An arginine stands in the middle of a helical face of the target, the outer membrane protein OmpA from an unclassified Azospirillum. Around it lie tyrosines, small nonpolar side chains, further arginines and a neighbouring loop. The starting minibinder lays two helices across this surface.

Target: MISFKRALICAGLFGWLAVGMAGANDGKLSKEEIRRRLAEQGEACKLPNPPPDVHCRGMGVDIGVSSPPVVNERLRVELQITFDYNSDVLTAEAKRVLDELGEILASESFKQSRFEIAGHTDAKGTDDYNRRLSKRRATAARAYLVEKFSIPANRLEVQGYGANRLAKPTDPLDGANRRVEIFNVGQVM

Starting binder: NEELQEQYNDYKQEYEFLESLQEMLENLIKSGKADEITEKDFEEDKEDMEEVKEKIKEKAEKLKKQ

Backbone model:
Amino acid sequence: MISFKRALICAGLFGWLAVGMAGANDGKLSKEEIRRRLAEQGEACKLPNPPPDVHCRGMGVDIGVSSPPVVNERLRVELQITFDYNSDVLTAEAKRVLDELGEILASESFKQSRFEIAGHTDAKGTDDYNRRLSKRRATAARAYLVEKFSIPANRLEVQGYGANRLAKPTDPLDGANRRVEIFNVGQVM
Amino acid sequence: NEELQEQYNDYKQEYEFLESLQEMLENLIKSGKADEITEKDFEEDKEDMEEVKEKIKEKAEKLKKQ
């Protein structure tokens, strides 16, 4: 049985050699930071006049599939969820990230919350293709969370925004544009 | 040409993703964890697979003419 502490020490050295696998930029959020941001989003949605840069259910309505929400960068929850075209729809890394998210969403603090899983693509391909692809990828994330954490599907809305809100507008084909965002859109009434 | 081949490859990859998603959703349904939303996702994925299959067929025919 391999010690967890020994794995951490090896990861320090391996971190330099194997970092490319994580694909994480300096913006990778800890589980606790994800929880804090989603909680703050939820609290903002309780206000009579929620801030315009916080995505709340019923505010702005689903203006059709073409209008991604305005996002407060300090509260943004982006997950680099990669998809495998070989045998599984989700990579092992994507499952690890979704496990952390699922534990948060299933916790007592969030049992009354509703979420939106928003898929995004890079600028390769047509708008229609990218919206479908991004929506199906968000659907895969929802299916995983429902299956593993028994979160009711009606608490997890999915939207596919395609390439209509690039994370790197100056590099439209960069892989960082292929991402998933998570929003706490308020409480179930 | 290279653009047409790339489009073909992209649709093939999308189809493989949709197949994998179909299997995931089907397993949810069989496990008893599915609800109306999961069943709708399953049907929509199936419809997308049929549409993508037609795109693959279209690109394959164009590649044969080159």

All structures and binding outcomes here come from computation, and none has been measured. Each trial mutates the parent, meaning the best binder so far, and is judged against it.

## Trial 1: Phe17

Let's talk about F17R. It is predicted to hurt binding badly. In the binder's first helix, Phe17 nestles among the target's Phe83, Tyr85, Val89, Arg136 and Arg137, whereas arginine only grazes Phe83 and Val89. Losing the ring and placing a positive charge near the target's arginines probably both cost something.

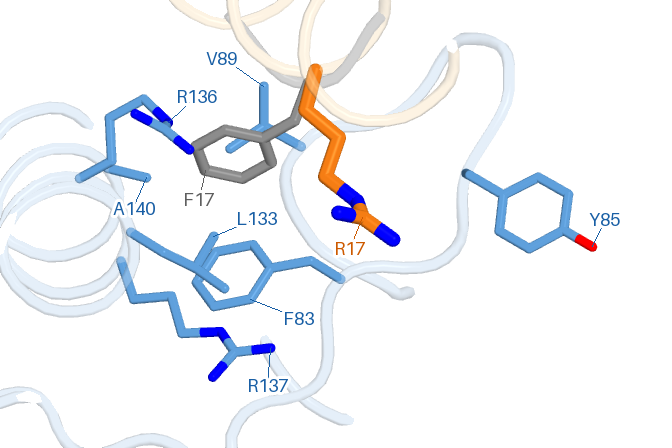
F17R near the target's Phe83, Tyr85 and Arg136, with the old side chain gray, the new one orange and target residues blue. Throughout, dashed lines are the polar contacts of just the one model drawn; some don't hold up in repeat predictions, and the text doesn't count them.

## Trial 2: Glu6 and Leu21

The variant carrying E6L and L21F is predicted to bind far less tightly than the parent. Binder Glu6 forms a salt bridge with the target's Lys124, while Leu21 rests on its Arg136, Thr139 and Ala140. The variant has no reliable pose, and this trial cannot separate the mutations.

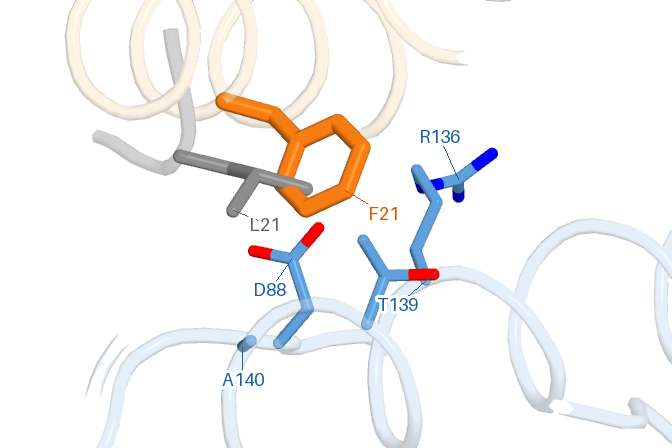
L21F beside the target's Arg136, Thr139 and Ala140.

## Trial 3: Glu6

Introducing E6R leaves predicted affinity about the same. The salt bridge to the target's Lys124 disappears, and arginine finds no lasting partner. That bridge, near the start of the binder's first helix, seems dispensable, perhaps because water competes well for exposed charges.

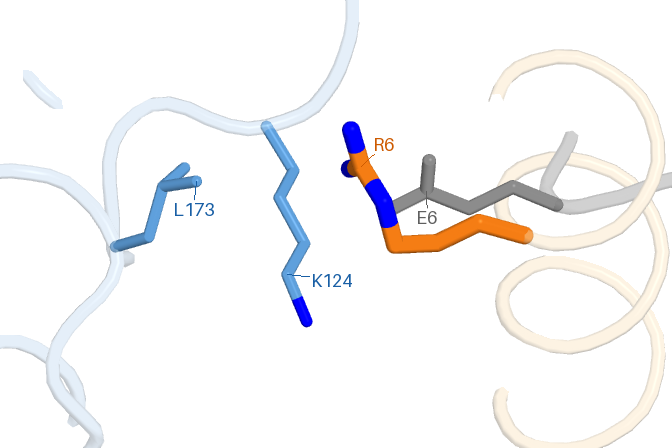
E6R with the target's Lys124 and Leu173.

## Trial 4: Met24 and Asp45

Modelled engagement of the target strengthens with M24F and D45N. Binder Met24 lies against the target's Val89, Ala140 and Ala143; phenylalanine gives up Ala140 but reaches Tyr144 and Glu147. On the binder's second helix, Asn45 only brushes the target's Arg136, as Asp45 does. The ring's reach is a plausible explanation, though neither mutation is tested alone. Both carry forward into the new parent.

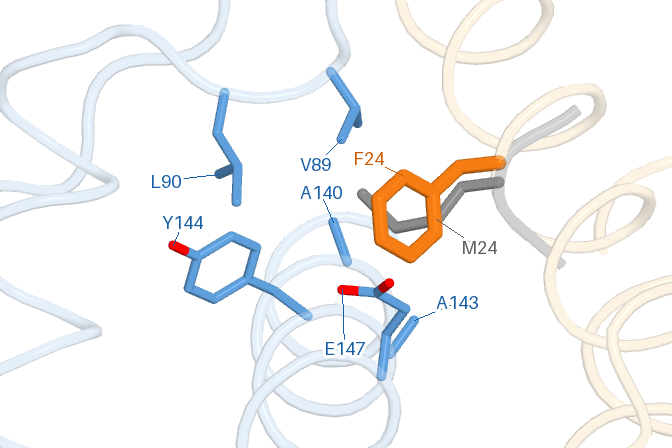
M24F among the target's Val89, Ala143, Tyr144 and Glu147.

## Trial 5: Leu25 and Ile37

Consider L25Y with I37Q. Together they sharply reduce predicted binding. Binder Leu25 hardly meets the target's Ala143, while Ile37, on the second helix, sits against its Ala153 and Asn154. No dependable pose emerges, so either added bulk or a lost nonpolar contact could be responsible.

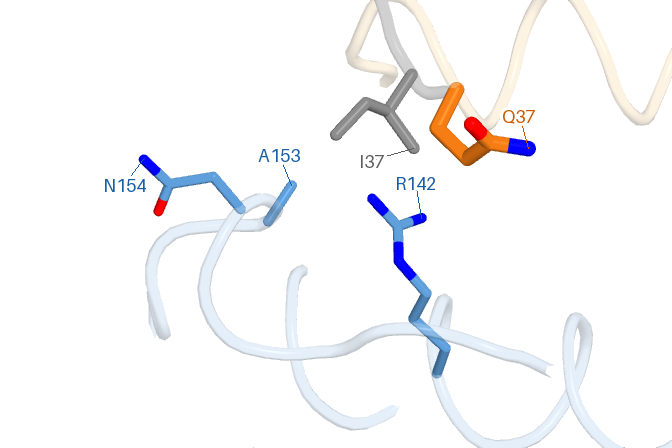
I37Q near the target's Ala153 and Asn154.

## Trial 6: Leu21

The L21F complex is computed to be much weaker than the parent's. Leucine contacts the target's Val89, Arg136 and Ala140; phenylalanine keeps Ala140 but shifts to Thr139 and Ala143. The binder's Ser20 and Phe24 also lose the target's Val89, suggesting that the larger ring pries its neighbours away.

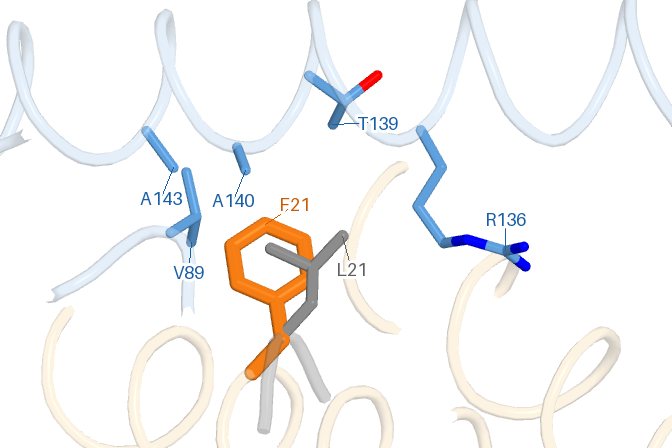
L21F with the target's Val89, Thr139, Ala140 and Ala143.

## Trial 7: Glu14 and Leu21

Introducing E14R and L21R greatly lowers predicted affinity. In the parent's first helix, Glu14 leans on the target's Tyr129, and Leu21 on its Val89, Arg136 and Ala140. The variant's pose is uncertain. Extra positive charge may suit this arginine-rich face poorly, but the blame cannot be divided.

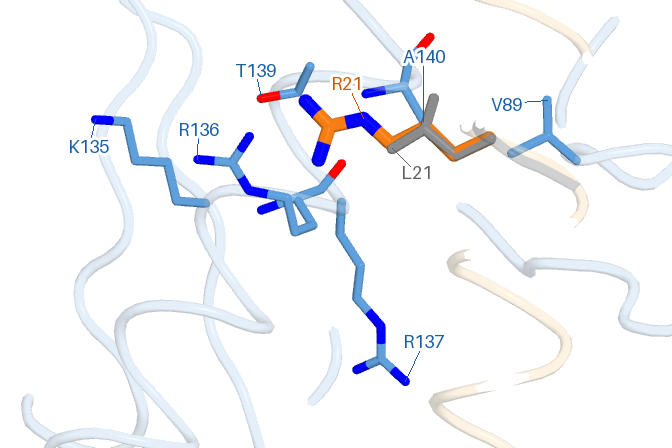
L21R, with the variant laid onto the earlier pose, near the target's Val89, Arg136 and Ala140.

## Trial 8: Glu14

Predicted engagement by the E14M variant falls steeply. Glutamate rests against the target's Tyr129, but with methionine no trustworthy pose appears, so contacts cannot explain the drop.

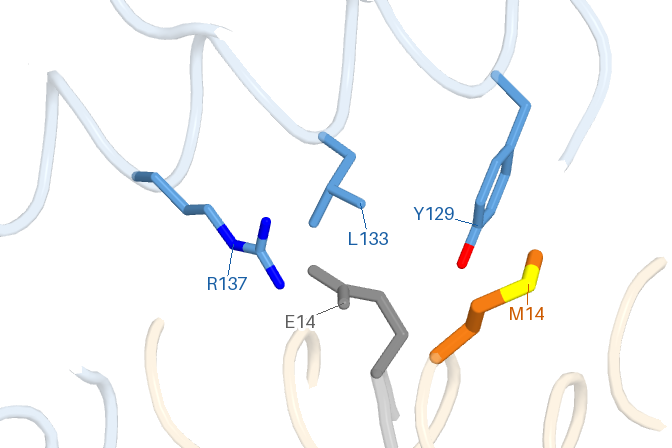
E14M, with the variant laid onto the earlier pose, beside the target's Tyr129 and Leu133.

## Trial 9: Phe17 and Lys33

Take F17L with K33R. The pair is expected to hurt binding severely. Of the ring's broad contacts, Leu17 retains only the target's Phe83. In the binder's loop, Arg33 keeps lysine's hydrogen bond to the backbone of the target's Glu147, adding packing and a salt bridge there. The underfilled pocket is the likelier cause, although the mutations come together.

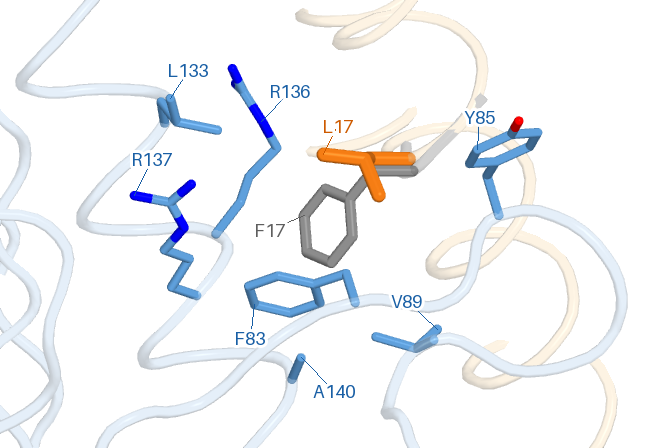
F17L among the target's Phe83, Tyr85, Val89 and Arg136.

## Trial 10: Leu21

The L21P variant is predicted to bind far more weakly than the parent, and has no credible pose. Proline lacks leucine's reach toward the target's Val89, Arg136 and Ala140. It also cannot donate a backbone hydrogen bond, so it may distort the binder's first helix.

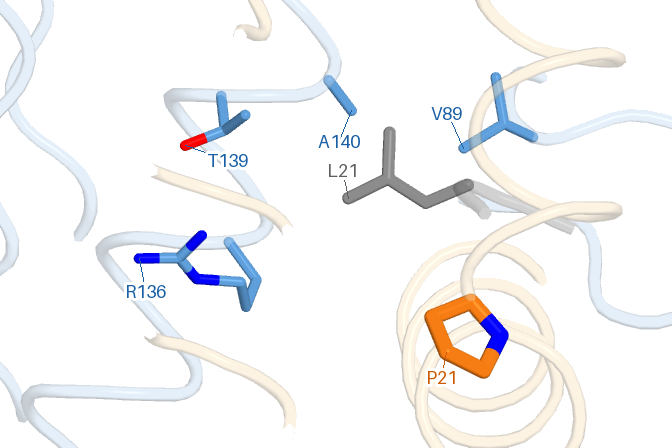
L21P, with the variant laid onto the earlier pose, facing the target's Val89, Arg136 and Ala140.

## Trial 11: Thr38

Introducing T38I raises predicted affinity. Thr38, on the binder's second helix, makes no persistent target contact, whereas isoleucine settles against the target's Ala153. Exchanging a hydroxyl for a larger nonpolar branch probably extends the packing that binder Ile37 provides next door. This variant becomes the parent.

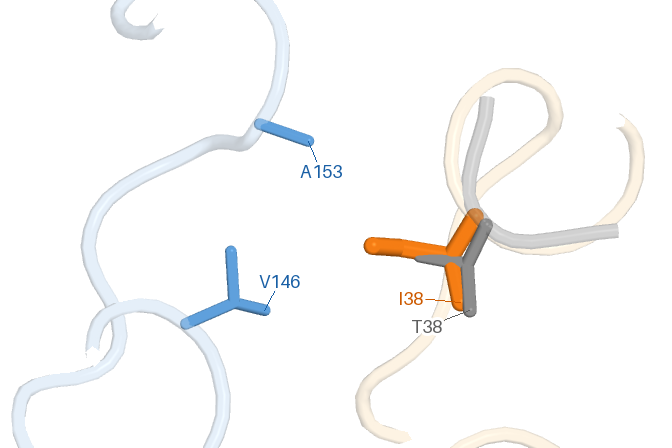
T38I beside the target's Val146 and Ala153.

## Trial 12: Asp35

Modelled engagement weakens drastically with D35W. Asp35, in the binder's loop, skims the target's Ala153 and Asn154. Tryptophan lies against Pro152 and Ala153, but binder Lys33 loses its salt bridge to the target's Glu147. The bulky ring may disturb the loop, though these contacts hardly account for so large a drop.

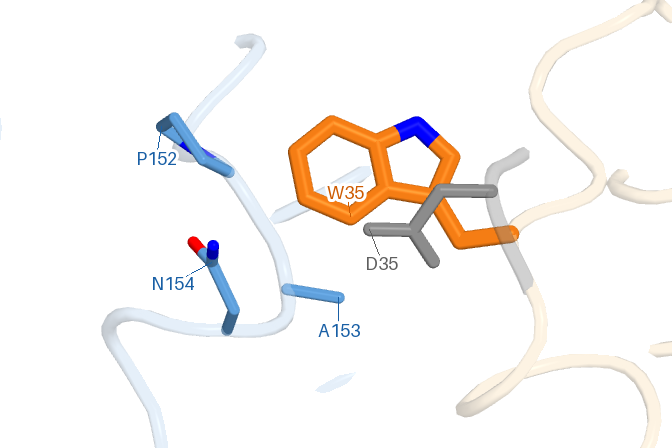
D35W near the target's Pro152, Ala153 and Asn154.

## Trial 13: Gln13 and Asp41

Let's look at Q13K with D41E. They are predicted to hurt binding greatly. Binder Gln13 rests on the target's Tyr85, a contact lysine fails to hold. On the second helix, Glu41 keeps aspartate's contacts with the target's Thr139 and Arg142, adding a hydrogen bond to Thr139 and a salt bridge to Arg136. Extra polar contacts evidently guarantee nothing, and either mutation could be at fault.

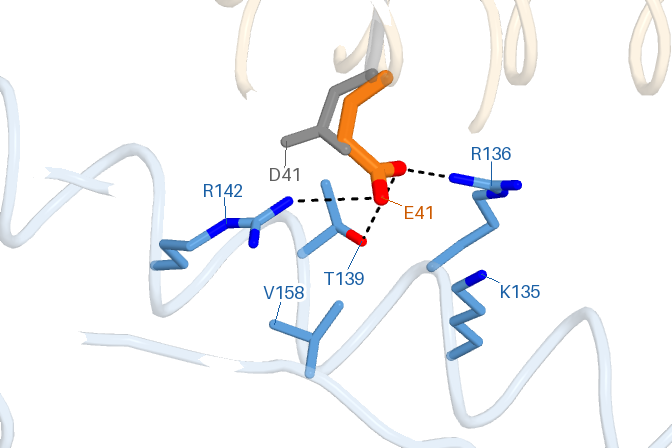
D41E with the target's Arg136, Thr139 and Arg142.

## Trial 14: Phe17

The F17Q complex is computed to be less tight than the parent's. Glutamine still touches the target's Phe83 and hydrogen-bonds to Arg136, but loses Val89 and Arg137. Salt bridges rearrange nearby, with the binder's Glu44 and Asp48 releasing the target's Arg136. A polar bond apparently cannot replace the ring's broad packing.

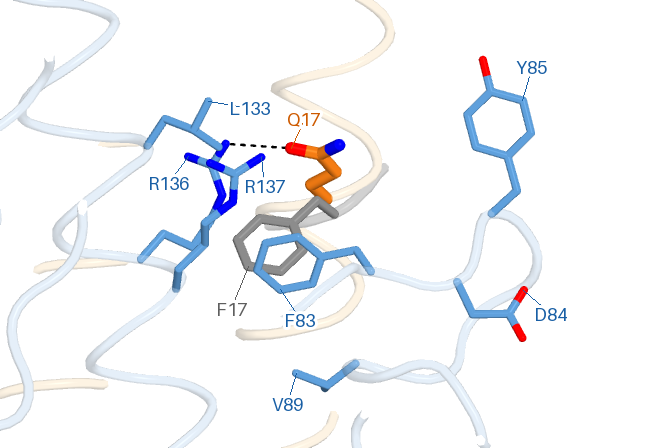
F17Q among the target's Phe83, Val89, Arg136 and Arg137.

## Trial 15: Glu14

Introducing E14L increases predicted affinity. In this parent, Glu14 touches the target's Leu133; leucine keeps that contact and adds Tyr129 and Arg132. The binder's Gln7, Asp10 and Tyr11 also gain contacts with the target's Thr126 or Tyr129. Since methionine fares poorly here, leucine's branched shape probably matters beyond its being nonpolar. This variant is the new parent.

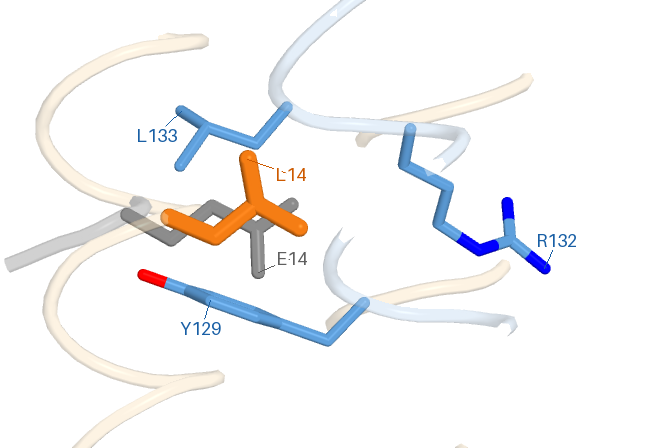
E14L against the target's Tyr129, Arg132 and Leu133.

## Trial 16: Asp10 and Leu14

Predicted engagement drops sharply with D10N and L14M. The pose shifts, and neither new residue holds the target steadily. Gone are binder Asp10's contact with the target's Tyr129 and Leu14's with its Tyr129, Arg132 and Leu133. This echoes the earlier methionine result, though D10N may contribute.

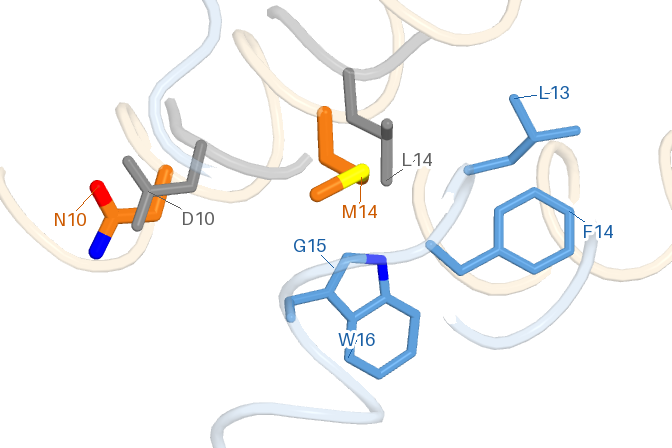
L14M and D10N, with the old binder laid onto the new pose, near the target's Leu13, Phe14 and Trp16.

## Trial 17: Leu14

Consider L14R. It is predicted to hurt binding. Arginine still lies along the target's Tyr129 and Leu133, and hydrogen-bonds to the Tyr129 backbone. However, it loses the target's Arg132, possibly through charge repulsion, and the contacts that binder Gln7, Asp10 and Tyr11 gain with leucine vanish.

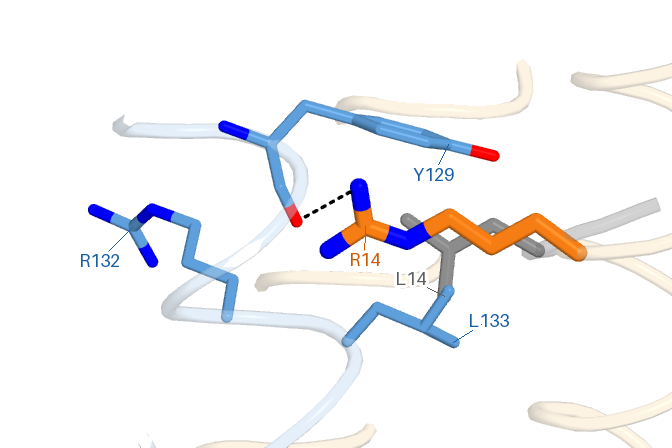
L14R beside the target's Tyr129, Arg132 and Leu133.

## What this target wants

The best design comes from trial 15 and carries E14L, M24F, T38I and D45N. It is predicted to bind far better than the starting binder, with a confidently modelled interface.

Final binder: NEELQEQYNDYKQLYEFLESLQEFLENLIKSGKADEIIEKDFEENKEDMEEVKEKIKEKAEKLKKQ

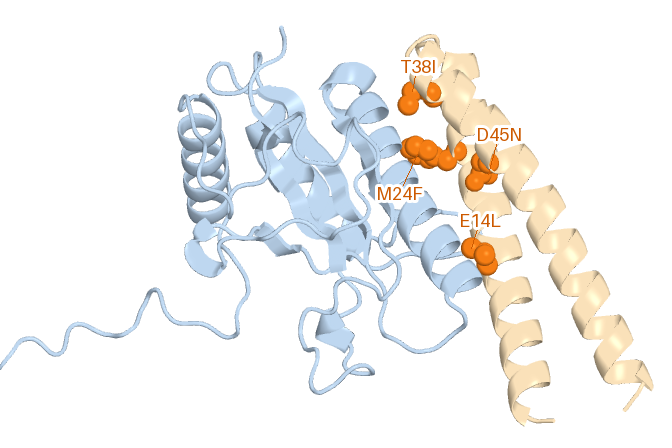
The whole final complex, with the target pale blue, the binder pale orange and side chains that differ from the start as orange spheres.

The predictions favor a closely fitted nonpolar stripe along the binder's first helix. Position 14 prefers leucine against the target's Tyr129, Arg132 and Leu133. Position 17 wants phenylalanine between the target's Phe83, Tyr85, Val89 and Arg136, and position 21 wants leucine over Val89 and Ala140. Phenylalanine at 24, introduced alongside Asn45, reaches the target's Tyr144 and Glu147.

On the second helix, the favored design sets isoleucines at 37 and 38 against the target's Ala153. Its Asp41 pairs with the target's Arg142, and its Asp48 and Glu51 with Arg132, with Asp48 also holding Arg136. These charges are not tested singly, while binder position 6 tolerates a charge reversal.

The predictions argue against arginine or methionine at binder position 14, arginine or glutamine at 17, phenylalanine or proline at 21, and tryptophan at 35. Overall, they reward side chains whose shape suits each patch more than added bulk or extra polar contacts.